The target was a DUF1127 domain-containing protein from Sulfitobacter sp. SK011.

Target sequence: MWSKSIPGSLQAYFADLIIAAKVAKARRARYRETYSELSALSDRDLADIGIARSYIRRLAIEESMKVTSA

Starting binder sequence: SDEEIRRAIAQAQELRGIYIEDLEETLARIRRRAERLARGPSEELEEDIREDLEEAISAINNIIEASNSIAALARLLQ

Backbone model:
């Protein structure tokens, strides 16, 4: 699993995982924010902005993917 | 060196802490949603809770993996 030069590699390995974990957490938070905000709109409000209620989840996913750093 | 191993342990502990915080937040959200669901049926709340449960399971698996890494690194100091 780890080589004899592991100490330097281990630090980079965990540092990368920490960054990925923070980004994933931020993405989930953005998803929930977007989903909650759009889901709270009435059917009339959604129609006014041209969004089907069935599309809310996809929009929330797309919005969450804009997070690329924590 | 032992210093490098201890530093890696500290990093793995930080990683585990992030996942533990994730799990705590997710479980609190599940509890709140379950309380709302108890007041009447809602397919939306059921799906929200299912997503939360998947998130919690992922956090638990990540906590286990980080804990295994910490244990393995700690054995290198002995």

All structures and effects described here are model predictions, and none was tested by experiment.

## Mutant 1

E to R at position 14 and I to T at position 18 were predicted to impair binding severely. In the starting binder's first helix, E14 had rested against target I18, and binder I18 against target K22. The mutant could not be placed reliably, leaving each mutation's share unclear. The starting design remained the running best.

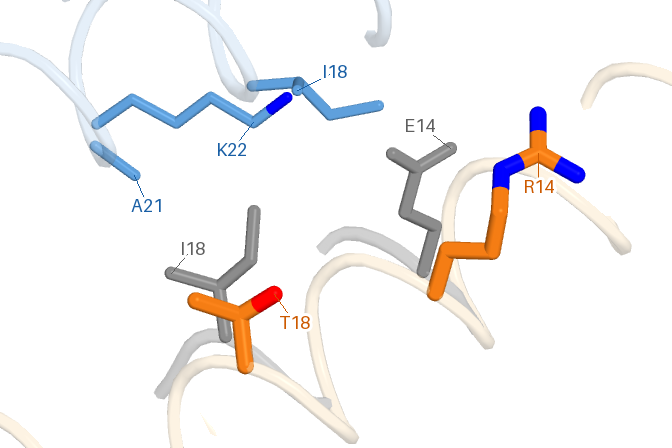
E to R at 14 and I to T at 18, overlaid on the earlier pose near target I18, A21 and K22, with old side chains gray, new ones orange and target residues blue. The close-ups each come from a single predicted structure, whose polar contacts are dashed; the discussion ignores those that don't recur across predictions.

## Mutant 2

S to N at position 69, in the second helix, left predicted affinity about the same. Serine had touched target F14; asparagine kept that contact and also reached target W2, forming a hydrogen bond. The extra contacts brought no clear benefit, and the mutation was set aside.

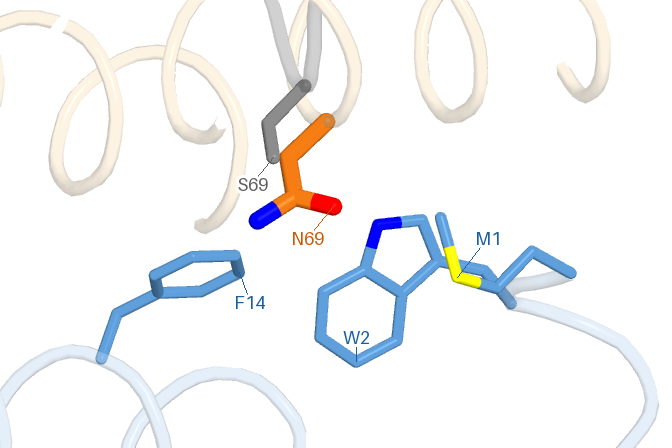
S to N at 69, with target M1, W2 and F14.

## Mutant 3

E to D at position 44 was predicted to be tolerated. This second-helix glutamate had only grazed target Y35 and S39, so little was lost when the shorter aspartate made no lasting contact. The running best was unchanged.

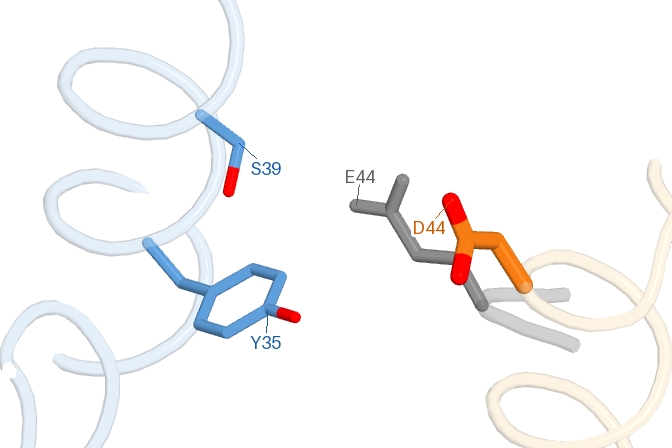
E to D at 44, with target Y35 and S39.

## Mutant 4

L to I at position 15 and E to M at position 65 gave a large predicted loss and were dropped. Binder L15 had nestled against target L17 and I18, whereas E65 had no regular partner. The mutant's placement was uncertain. Isoleucine branches closer to the backbone and may have fitted the hydrophobic patch poorly, though the methionine could also have contributed.

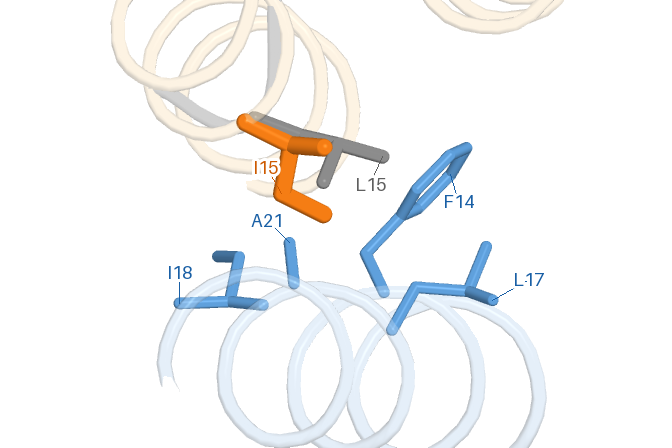
L to I at 15, overlaid on the earlier pose near target F14, L17, I18 and A21.

## Mutant 5

With L to V at position 15 and E to D at position 44, predicted affinity fell, and the pair was discarded. Valine still touched target L17 and I18, while D44 again lacked a partner. Since the aspartate alone had been neutral, valine was the likely cause, perhaps because it filled the space less completely than leucine.

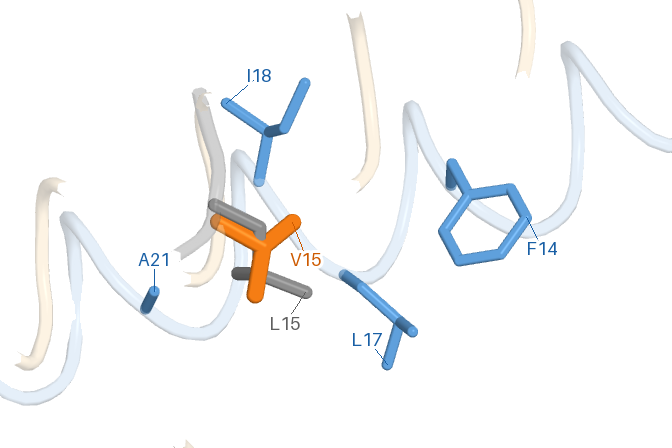
L to V at 15, with target F14, L17, I18 and A21.

## Mutant 6

Q to V at position 11 and L to E at position 15 were predicted to be very damaging, and neither was kept. Binder Q11 had hydrogen-bonded to the backbone of target Q11 and leaned on target F14. No dependable binding arrangement emerged for the mutant. Valine's side chain cannot make that bond, and glutamate would bring a charge to the hydrophobic target L17 and I18; either could have mattered.

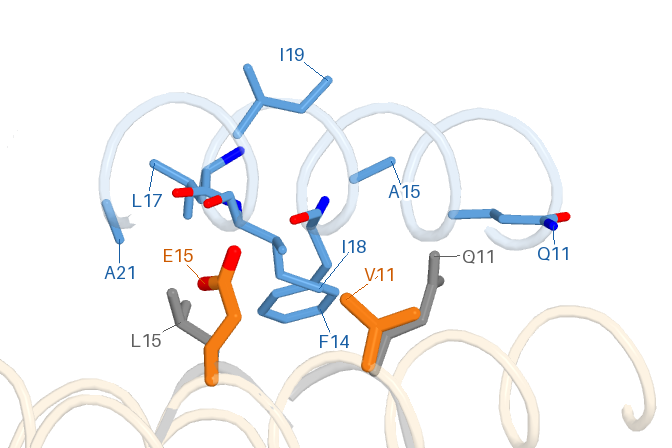
L to E at 15 and Q to V at 11, overlaid on the earlier pose near target Q11, F14, L17 and I18.

## Mutant 7

E to D at position 44, E to Q at position 47 and S to N at position 69 together were predicted to improve binding. Binder D44 now formed a salt bridge and a backbone hydrogen bond with target R57. Position 47, previously unengaged, lay against the same arginine, and binder D48 also paired with it. Binder N69 hydrogen-bonded to target W2 while retaining target F14.

The mutations at 44 and 69 had each been neutral alone, suggesting that Q47 or the combination made the difference. All three were carried into the new running best.

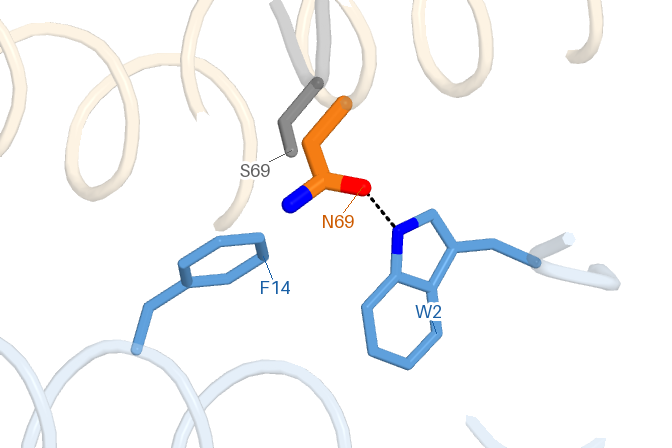
S to N at 69, with target W2 and F14.

## Mutant 8

Q to W at position 11 lowered predicted affinity and was rejected. Tryptophan touched target Q11 and F14, as glutamine had, but binder L73 lost contact with target L10. The bulky ring may have shifted the neighboring packing.

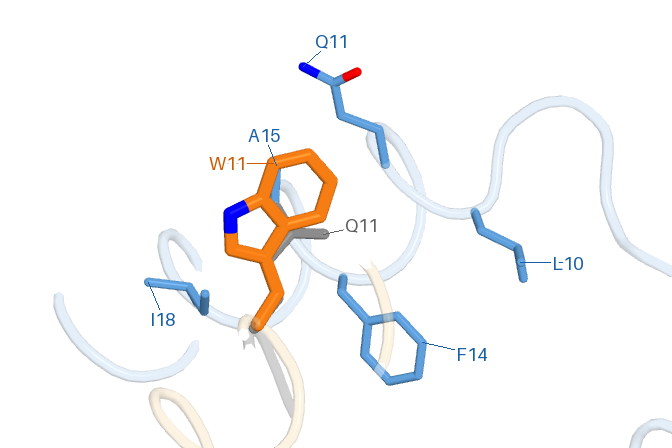
Q to W at 11, with target L10, Q11, F14 and I18.

## Mutant 9

D to E at position 22 and D to N at position 48 produced a predicted gain. The longer E22 preserved the salt bridge to target R28, although binder E55 lost its own bridge to that residue. Binder N48 replaced a salt bridge to target R57 with a hydrogen bond and added contact with target Y35. A neutral amide may have suited this spot between an arginine and an aromatic ring, but neither mutation was tried alone. Both entered the running best.

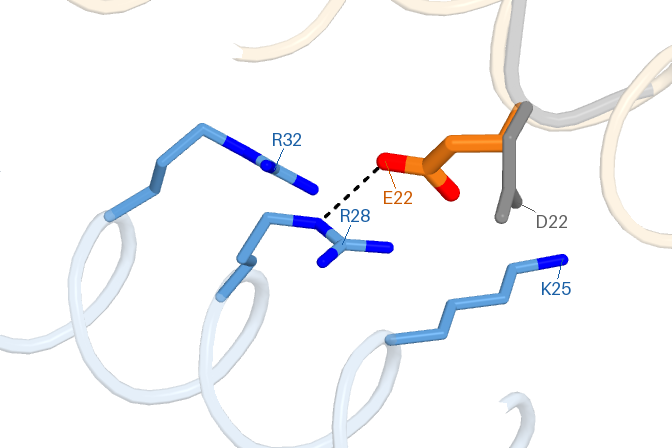
D to E at 22, with target K25, R28 and R32.

## Mutant 10

Predicted affinity dropped sharply with E to K at position 25 and N to Q at position 48, so neither was retained. Binder E25 had paired with target K25, and N48 had engaged target Y35 and R57. The mutant had no convincing placement. Lysine facing lysine would be expected to repel, and glutamine may have been too long for its site.

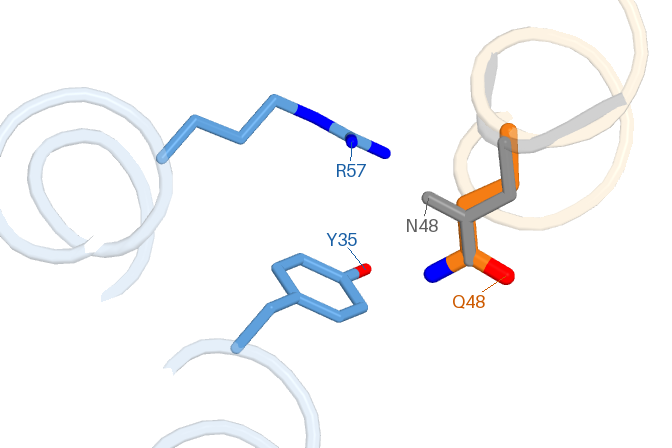
N to Q at 48, overlaid on the earlier pose near target Y35 and R57.

## Mutant 11

D to E at position 44, N to D at position 48 and N to I at position 69 caused a large predicted loss. Binder E44 and D48 no longer held target R57, and binder Q47 and E51 let go of it too. Isoleucine lacked asparagine's hydrogen bond to target W2 and only skimmed target W2 and F14. With separate regions loosened at once, no single mutation could be blamed. The running best stood.

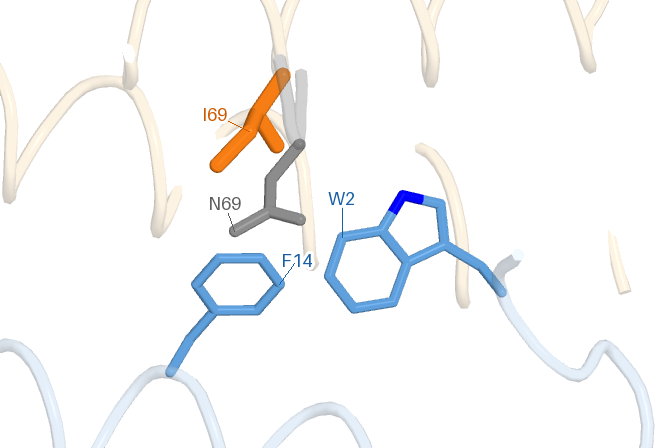
N to I at 69, with target W2 and F14.

## Mutant 12

Predicted affinity was lower with I to V at position 18 and E to D at position 25, and both were dropped. Isoleucine had lain against target K22, whereas valine only brushed target A21 and K22. Aspartate kept the negative charge but lost the salt bridge to target K25. Both shorter side chains apparently lacked reach.

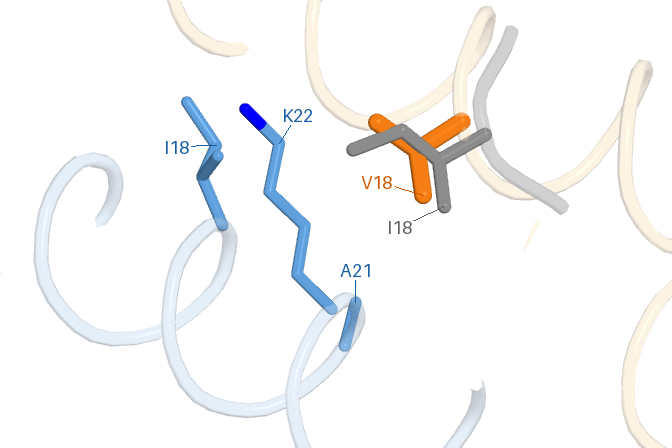
Binder I to V at 18, with target I18, A21 and K22.

## Mutant 13

R to A at position 7, E to Y at position 51 and L to E at position 73 were predicted to impair binding greatly, and were discarded. Alanine sat closer to target Q11 than arginine had. Tyrosine hydrogen-bonded to target R57 but gave up glutamate's salt bridge there and its hydrogen bond to target Y31. Binder L73 had fitted against target W2, L10 and F14, a cluster that E73 scarcely reached. A charge in that hydrophobic site was a plausible cause, though not an isolated one.

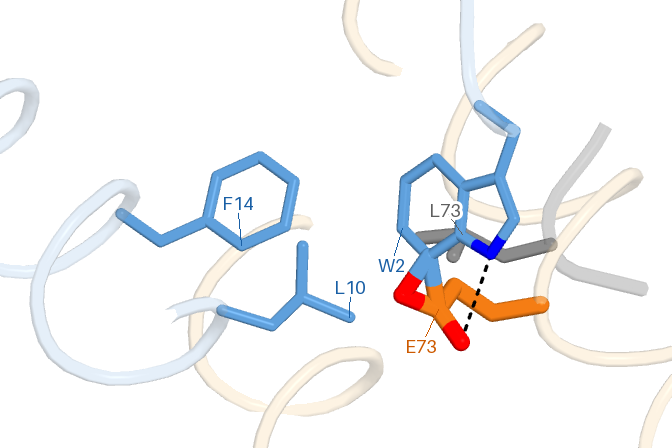
L to E at 73, with target W2, L10 and F14.

## Mutant 14

A to G at position 34 made no appreciable difference to predicted affinity and was not adopted. Glycine tends to destabilize helices, but neither residue at this first-helix position had sustained contact with the target.

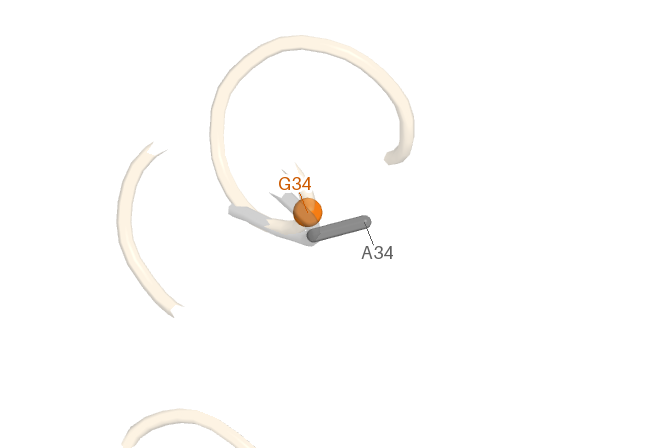
A to G at 34, with no target residue near enough to be shown.

## Mutant 15

R to Q at position 29 was predicted to be damaging. Binder R29 had lain against target R32 despite their like charges, and glutamine hardly touched it. Binder E55 also lost its salt bridge to target R32, and D44 its backbone hydrogen bond to target R57. Arginine's long side chain may have offered packing that outweighed the repulsion. It stayed in the running best.

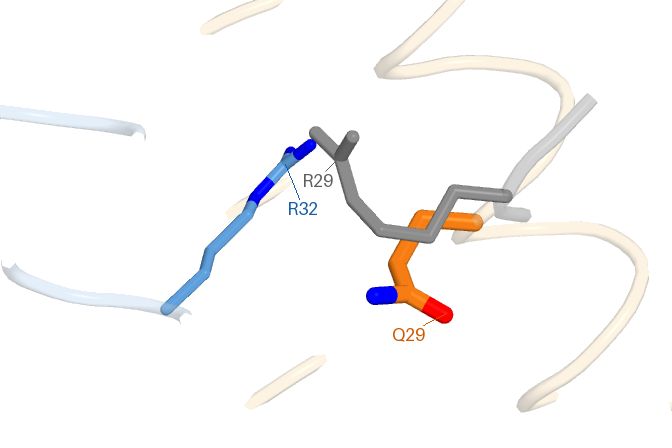
R to Q at 29, with target R32.

## Mutant 16

With E to W at position 22, predicted affinity rose. Glutamate's salt bridge to target R28 gave way to a broad ring lying against target A24, K25 and R28. Binder E55 regained its bridge to target R28, while binder E21 lost its bridge to target K25. Lysine and arginine have long nonpolar stems, and covering them was probably worth more than the former charge pair. The mutation was kept.

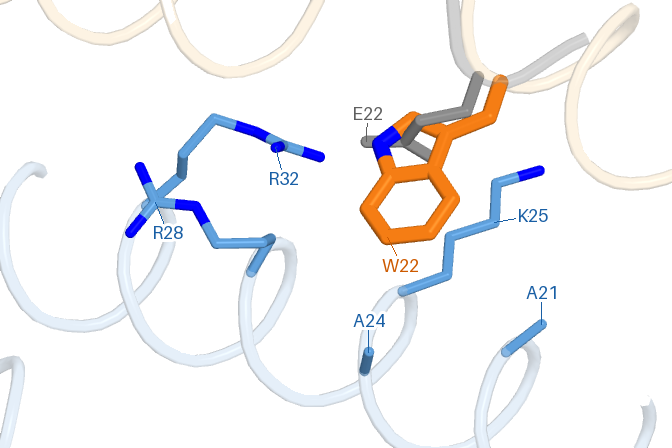
E to W at 22, with target A21, A24, K25, R28 and R32.

## What the predictions favor

The best design overall was mutant 16, with much higher predicted affinity than the start and a confidently modelled interface. It carried D to W at position 22, E to D at 44, E to Q at 47, D to N at 48 and S to N at 69.

Final binder sequence: SDEEIRRAIAQAQELRGIYIEWLEETLARIRRRAERLARGPSEDLEQNIREDLEEAISAINNIIEASNNIAALARLLQ

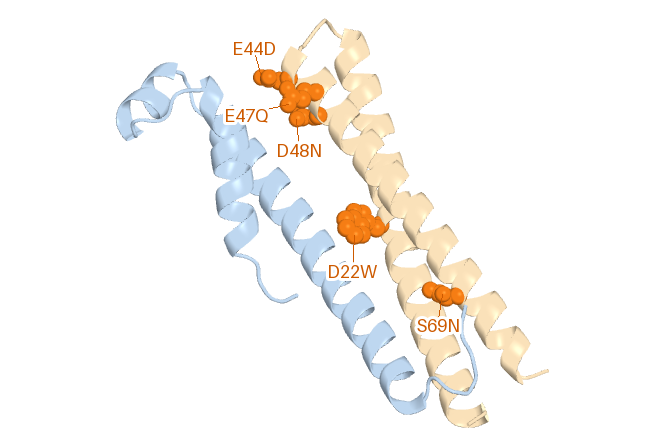
The final complex, with the target pale blue, the binder pale orange and side chains that differ from the start as orange spheres.

For the target's hydrophobic surface, spanning W2, L10, F14, L17 and I18, the predictions favor leucines at binder positions 15 and 73, flanked by the hydrogen-bonding Q11 and N69. Along the target's basic stretch from K22 to R32, they favor nonpolar contact from binder I18 and W22, glutamates at 25 and 55 for salt bridges, and arginine at 29. Around target Y31, Y35 and R57, they favor a mix of acids and amides: binder D44, Q47, N48 and E51.

The predictions argue against a bulky ring at binder position 11, glutamine at 29 and branching near the backbone at 15. With less certainty, because these mutations came in combinations, they also disfavor charges at 15 or 73, a positive charge at 25, and shorter side chains at 18 or 25.